# A nanobody against a Boletales DNA helicase

The nanobody covers a largely hydrophobic surface formed by a strand and nearby helices and loops. That surface belongs to a DNA 3'-5' helicase from Boletales, of which this sequence may be a single domain. All structures and changes in binding here are computed, not measured.

Target: MSSRQNVIPSIDEISATVYSTFRFQPCPWQIRSARAQLEAKDVITISPTGSGKTLCFWIPLLFHNRVMILITPLNILGDKNVDELKDINIPAICLKAKSATDKAFKDIAAAKYRVIIVSPERVLSDKRFDILWAN

Starting nanobody: QVQLQESGGGLVQPGGSLRLSCAASGSIFSIIMMGWYRQDPGKGRELVALIFINGRIRYAGSVKGRFTISRDNAKNTVYLEMSSLKPEDTAVYYCNALAAPSAFIYELFWGQGTQVTVSS

In silico complex, binder last:
């Protein structure tokens, strides 16, 4: 009980962790969006900037050990985001035709990645995903 | 937050039938897959059946022809009709869903499990 109620970090904790990790201070709306995701609440993030949206997805990863699957058209998220996560020691993979190898799926099954970025079409059609949902 | 609620488990004689249900509720933007898994104590979860939003279905070889997965999109509910049950089908059955509480980010959610026991 106490760990669930104490899992939600304060505004100051989020700011300090983001600074130590990314070397900049997050904006208040980024903090609010991240807290809402950590609280598992419905949140529609209304942001005027496109450049700040990916931080909202990454902040929860600093406070939870869950694997995140981003199912989105790859023109939104891709190799640049994998590089950003690698820079903060969060292993990630973007599954494209070239990188969607049998080895990549074995590594995913072994929980070697915290973030998996993939298109909806690939999830629906590539049967190698089917065995991954057990974990 | 997405919550999955299983029902329909119980004790049945070999050759009998059961229907399992799993209803998804809570904050749901999209569900692209729902499935059934089963687990013996001390072992990993074994795939039983999957159903995808595009209509694709997959069964484990051990249940093919005996089990049928289906869904009711209006109720966000998946069903597992189990027939010709064998003692080997005894397990805790778990429902899961690959769902997005909001746009773009999908997570794997699990139910609490329901016991199915096939015993004479």
């Amino acid at each position: 009980m106490s760990s669930r109620q104490n899992v939600i970090p304060s505004i100051d904790e989020i700011s300090a962790t983001v600074y130590s990790t990314f070397r900049f201070q997050p904006c208040p709306w980024q903090i609010r969006s991240a807290r809402a995701q950590l609280e598992a609440k419905d949140v529609i993030t209304i942001s005027p900037t496109g450049s700040g949206k990916t931080l909202c997805f990454w902040i929860p990863l600093l406070f939870h050990n869950r694997v995140m699957i981003l199912i989105t058209p790859l023109n939104i998220l891709g190799d640049k985001n994998v590089d950003e996560l690698k820079d903060i020691n969060i292993p990630a993979i973007c599954l494209k035709a070239k990188s969607a190898t049998d080895k990549a799926f074995k590594d995913i099954a072994a929980a070697k990645y915290r973030v998996i970025i993939v298109s909806p079409e690939r999830v629906l059609s590539d049967k190698r995903f089917d065995i991954l949902w057990a974990n | 937050q997405v919550q999955l609620q299983e029902s329909g488990g119980g004790l049945v004689q070999p050759g009998g039938s059961l229907r399992l249900s799993c209803a998804a509720s809570g904050s749901i933007f999209s569900i692209i897959m729902m499935g059934w898994y089963r687990q013996d104590p001390g072992k990993g979860r074994e795939l039983v059946a999957l159903i995808f939003i595009n209509g694709r279905i997959r069964y484990a070889g051990s249940v093919k022809g005996r089990f049928t997965i289906s869904r009711d999109n209006a109720k966000n509910t998946v069903y597992l009709e189990m027939s010709s049950l064998k003692p080997e089908d005894t397990a805790v059955y778990y429902c899961n869903a690959l769902a997005a509480p909001s746009a773009f980010i999908y997570e794997l959610f699990w139910g609490q499990g329901t016991q199915v026991t096939v015993s004479s």

Numbering runs sequentially along each chain, with no antibody scheme. At the start, CDR3 pairs its backbone with target strand residues I69 and I71, while CDR2 meets target L124 and D130. Several binder side chains gather around target W133. Every mutation is in the binder, and each trial is compared with the parent, the best design up to that point.

1. I32M, in CDR1, reduces predicted binding. The isoleucine packs against target V123, whereas the methionine variant cannot be placed with confidence. A longer, flexible hydrophobic side chain may fit this spot poorly, and the starting design stays as parent.

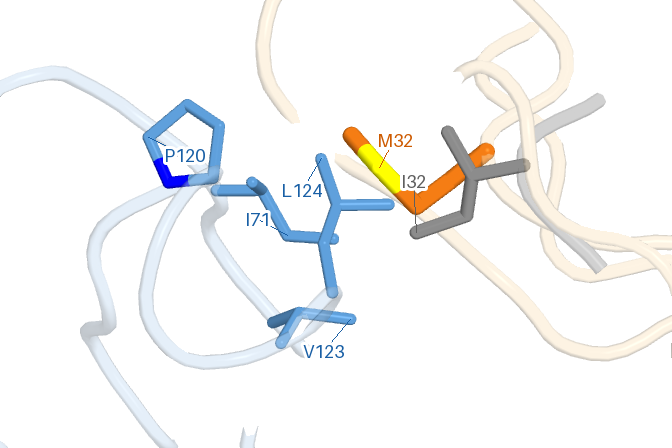
I32M beside target I71, P120, V123 and L124, with the old side chain gray, the new one orange and target residues blue. Throughout, dashed lines are the polar contacts of just the one model drawn; some don't hold up in repeat predictions, and the text doesn't count them.

2. With N96Y in CDR3, predicted binding is reduced. The asparagine hydrogen-bonds to the backbone of target W133, which the tyrosine only grazes. Binder Y37 picks up a bond to that backbone, but binder L50 and F52 stop packing on target D130, suggesting that the bulky ring shifts the interface. N96 stays.

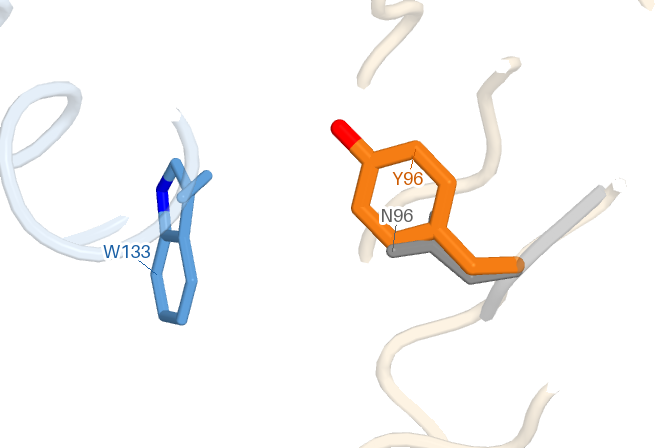
N96Y near target W133, with the old binder overlaid on the new pose.

3. L50R, in CDR2, greatly reduces predicted binding. The leucine rests against target D130, and with arginine no reliable pose emerges. Binder R56 and R58 already form salt bridges with that aspartate, so a third arginine may crowd the site with positive charge. The leucine is retained.

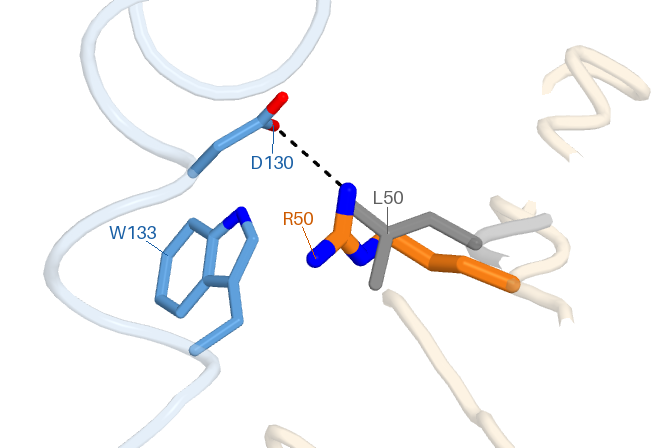
L50R with target D130 and W133.

4. Predicted binding is also sharply reduced by Y106R, in CDR3. The tyrosine makes a backbone hydrogen bond with target I69 and packs on target I71, while the arginine leaves the pose uncertain. A charged side chain is probably a poor cover for this hydrophobic strand, and the mutation is dropped.

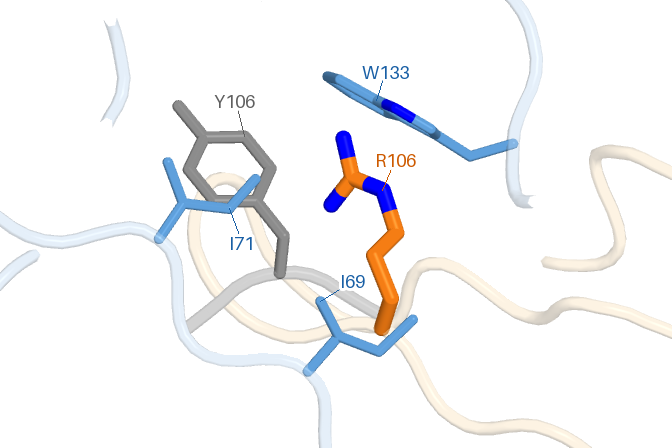
Y106R with target I69, I71 and W133.

5. L50G+Y106L leaves predicted binding much reduced. Glycine removes the side chain that lies against target D130, leucine replaces the ring on target I71, and the complex has no dependable pose. Either loss could be responsible, and neither mutation is kept.

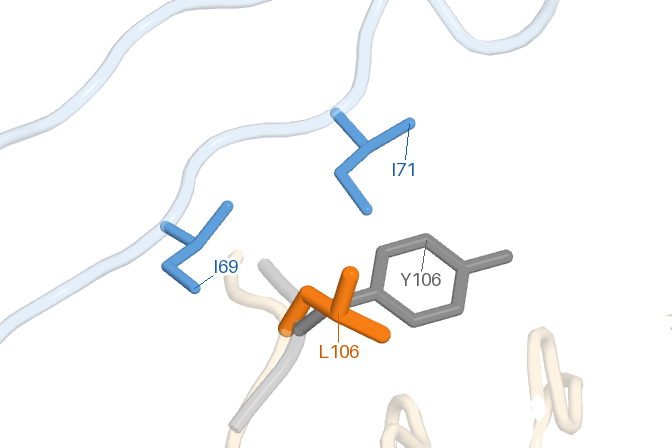
Y106L with target I69 and I71, the variant overlaid on the earlier design's pose.

6. F104G, in CDR3, reduces predicted binding. The phenylalanine packs on target I76 and makes a backbone hydrogen bond with target I71, but glycine merely brushes target L70 and I71. Glycine can make the same backbone bond in principle, so the side chain probably helps hold the loop in place. F104 remains.

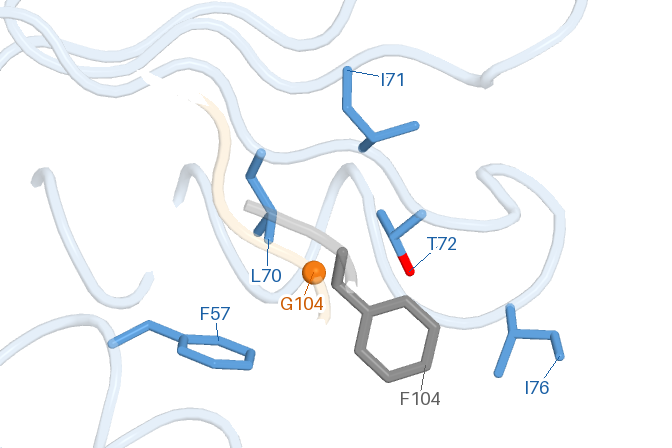
F104G among target F57, L70, I71, T72 and I76.

7. Predicted binding is improved by E107Y, in CDR3. The glutamate forms a salt bridge with target R66, whereas the tyrosine hydrogen-bonds to target H64 and packs against H64, R66, V67 and M68. Binder L108 also gains a backbone bond to target R66, and binder F104 reaches target T72. Covering this loop seems worth more than an ion pair that water can compete for. This variant becomes the parent.

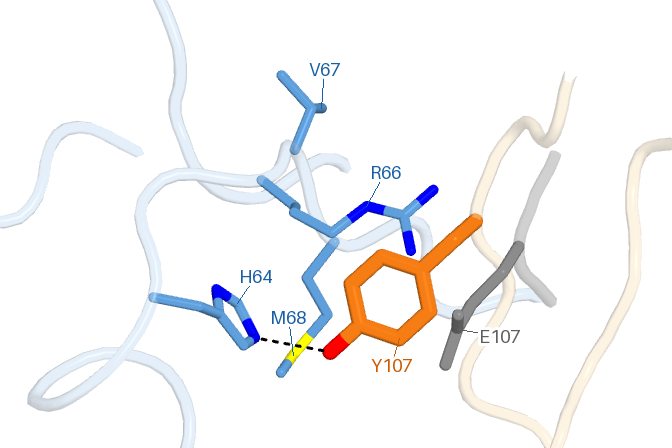
E107Y with target H64, R66, V67 and M68.

8. F52Y, in CDR2, improves predicted binding. The ring still packs on target L124 and D130, and the tyrosine adds hydrogen bonds to target D130 and W133. The new hydroxyl appears to find polar partners without costing any packing, and Y52 is carried forward.

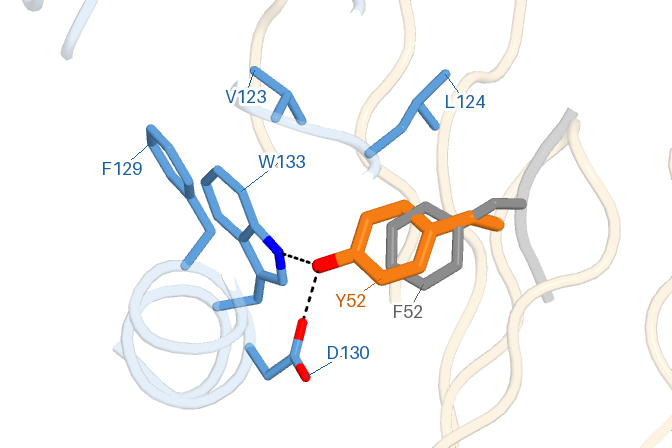
F52Y among target V123, L124, F129, D130 and W133.

9. With I32Q+Y106F, predicted binding is improved. F106 keeps the tyrosine's backbone bond to target I69 and its packing on I69 and I71. In this parent I32 touches target I71, V123 and L124, of which the glutamine keeps only I71. The contacts do not explain the gain, but both mutations pass into the parent.

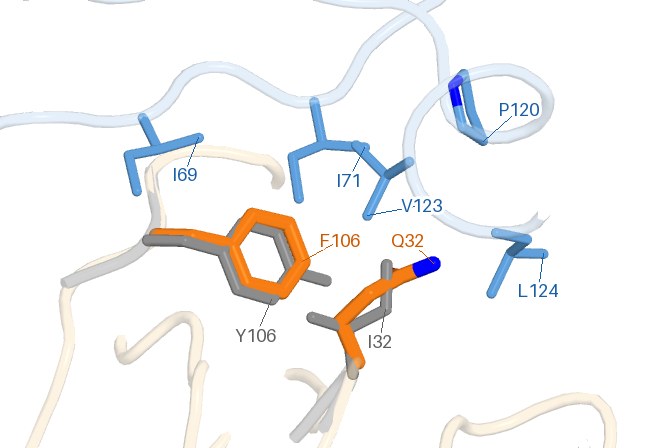
I32Q+Y106F with target I69, I71, P120, V123 and L124.

10. The reversion F106Y leaves predicted binding essentially unchanged. Both rings pack on target I69 and I71 and keep the backbone bond to I69. The hydroxyl therefore seems dispensable here, which points to Q32 as the source of the previous gain. The parent keeps F106.

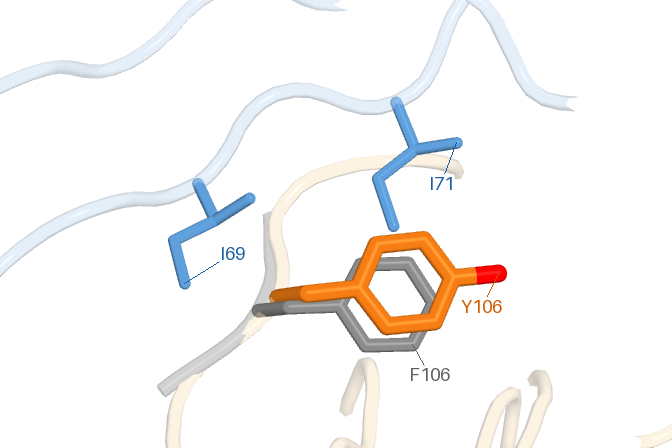
F106Y with target I69 and I71.

11. Y52N reduces predicted binding severely. The tyrosine packs on target L124 while bonding to target D130 and W133, and the asparagine variant has no trustworthy pose. Asparagine can form hydrogen bonds but is probably too short to bridge these residues, so Y52 stays.

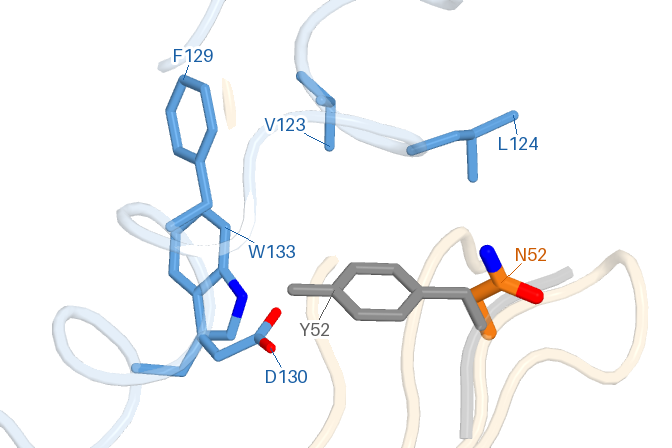
Y52N among target V123, L124, F129, D130 and W133, the variant overlaid on the earlier design's pose.

12. P101V, in CDR3, improves predicted binding. The proline touches target A40, yet the valine makes no consistent contact with the target, so contacts cannot account for the result. Releasing proline's backbone constraint may let the loop settle better. V101 joins the parent.

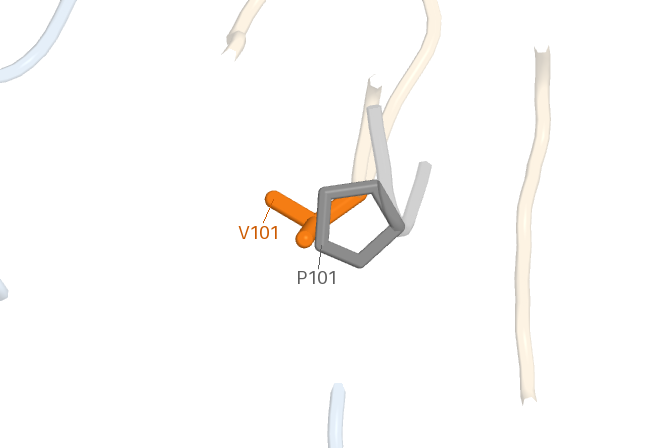
P101V, with the old binder overlaid on the new pose and no target residue close enough to draw.

13. For S27E+F106M, predicted binding is strongly reduced. In CDR1, E27 packs on target A40 and K41, where the parent's serine has no lasting contact. M106 retains the phenylalanine's contacts with target I69 and I71, but binder Q32 loses target I71, and binder F104 loses target T72 and L77. The packing around the strand may have loosened, though neither mutation alone can be blamed. Both are discarded.

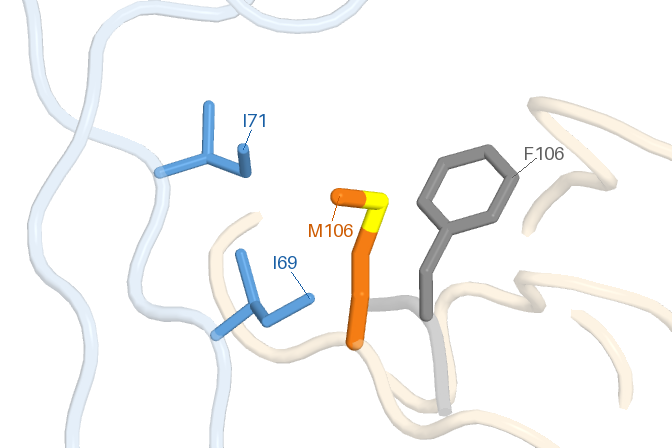
F106M with target I69 and I71.

14. Y52I brings a large reduction in predicted binding. Isoleucine hardly reaches target L124 and D130, and the tyrosine's hydrogen bonds to target D130 and W133 are gone. Hydrophobicity alone appears insufficient at this position, and the parent stands.

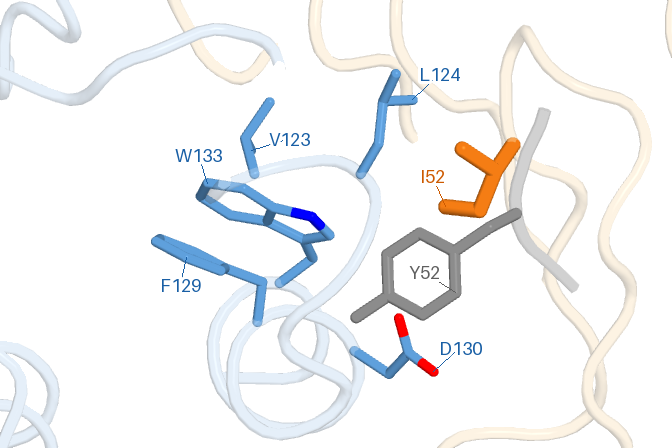
Y52I among target V123, L124, F129, D130 and W133.

15. Predicted binding is greatly reduced with L98F, in CDR3. The leucine packs on target W133, and the phenylalanine adds target I69 and I71. However, binder F106 loses its packing on target I69, binder F104 leaves target L77, and binder R58 loses its bond to the backbone of target K127. The larger ring seems to win contacts by displacing its neighbors, so L98 is retained.

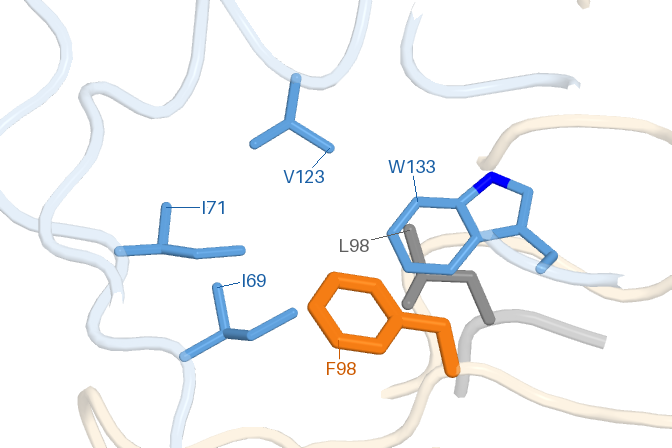
L98F with target I69, I71, V123 and W133.

16. The reversion Y52F markedly reduces predicted binding. The ring stays on target L124, but the hydrogen bonds to target D130 and W133 disappear. So do binder R56's salt bridge with target D130 and binder R58's bond to the backbone of target K127. The hydroxyl probably organizes this whole polar cluster, and the parent keeps it.

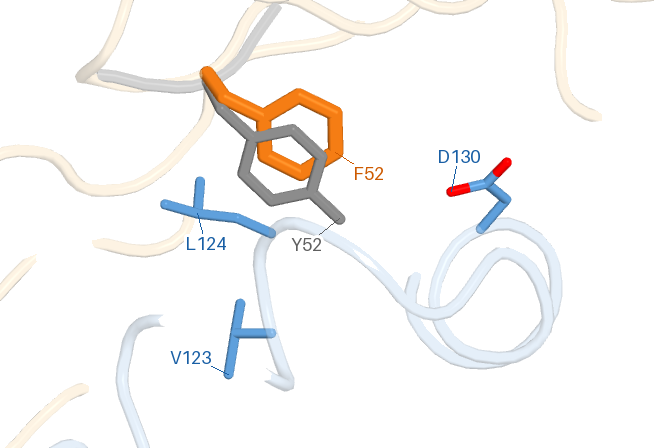
Y52F with target V123, L124 and D130, the old binder overlaid on the new pose.

17. Y107H leaves predicted binding far reduced. Histidine packs only on target R66, giving up the tyrosine's hold on target H64, V67 and M68. Binder L108 and F109 also lose their contacts with target R66. The smaller ring apparently cannot span the loop, and Y107 remains.

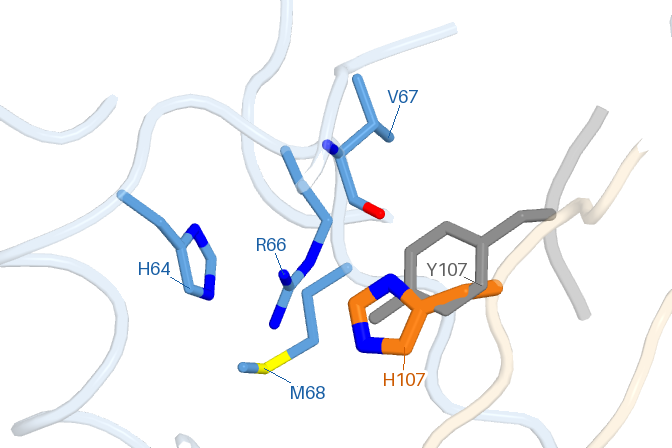
Y107H with target H64, R66, V67 and M68.

18. With I105V, in CDR3, predicted binding is about unchanged. Valine keeps the isoleucine's packing on target M68 and L70 and adds target F57, while binder F104 trades target F57 and L77 for I76. This hydrophobic patch seems to accept either branched side chain, and the parent keeps I105.

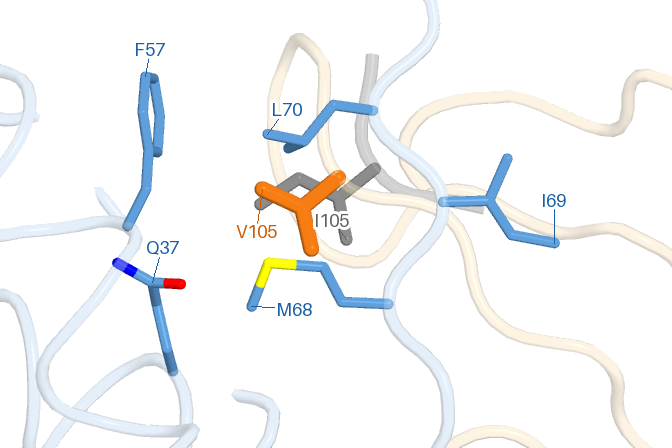
I105V with target Q37, F57, M68, I69 and L70.

The best design overall comes from trial 12 and carries I32Q+F52Y+P101V+Y106F+E107Y. Its predicted binding is greatly improved over the start, and its interface is modelled with confidence.

Final nanobody: QVQLQESGGGLVQPGGSLRLSCAASGSIFSIQMMGWYRQDPGKGRELVALIYINGRIRYAGSVKGRFTISRDNAKNTVYLEMSSLKPEDTAVYYCNALAAVSAFIFYLFWGQGTQVTVSS

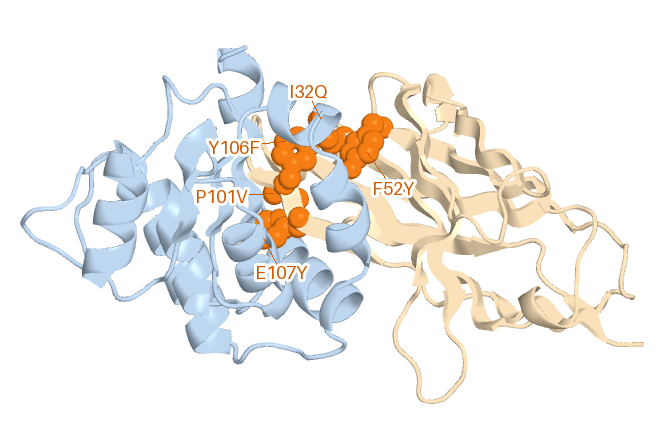
The final complex, with the target pale blue, the binder pale orange and side chains that differ from the start as orange spheres.

The predictions favor a binder whose CDR3 pairs with the target strand at I69 and I71 and covers it with hydrophobic side chains. That means phenylalanine at binder position 104, isoleucine or valine at 105, and phenylalanine or tyrosine at 106. At 107 they favor a tyrosine spanning the target from H64 to M68, over glutamate or histidine.

On the helical side, the models prefer tyrosine at binder position 52, with its ring on target L124 and its hydroxyl reaching target D130 and W133. Binder L50, R56 and R58 surround that aspartate, while the modestly sized N96 and L98 suit target W133. Glutamine at binder 32 and valine at 101 are also favored, for reasons the contacts leave open.

The changes to avoid, by these predictions, are larger rings at binder 96 or 98, arginine at 50 or 106, methionine at 32, glycine at 104, and anything that removes the ring or hydroxyl at 52.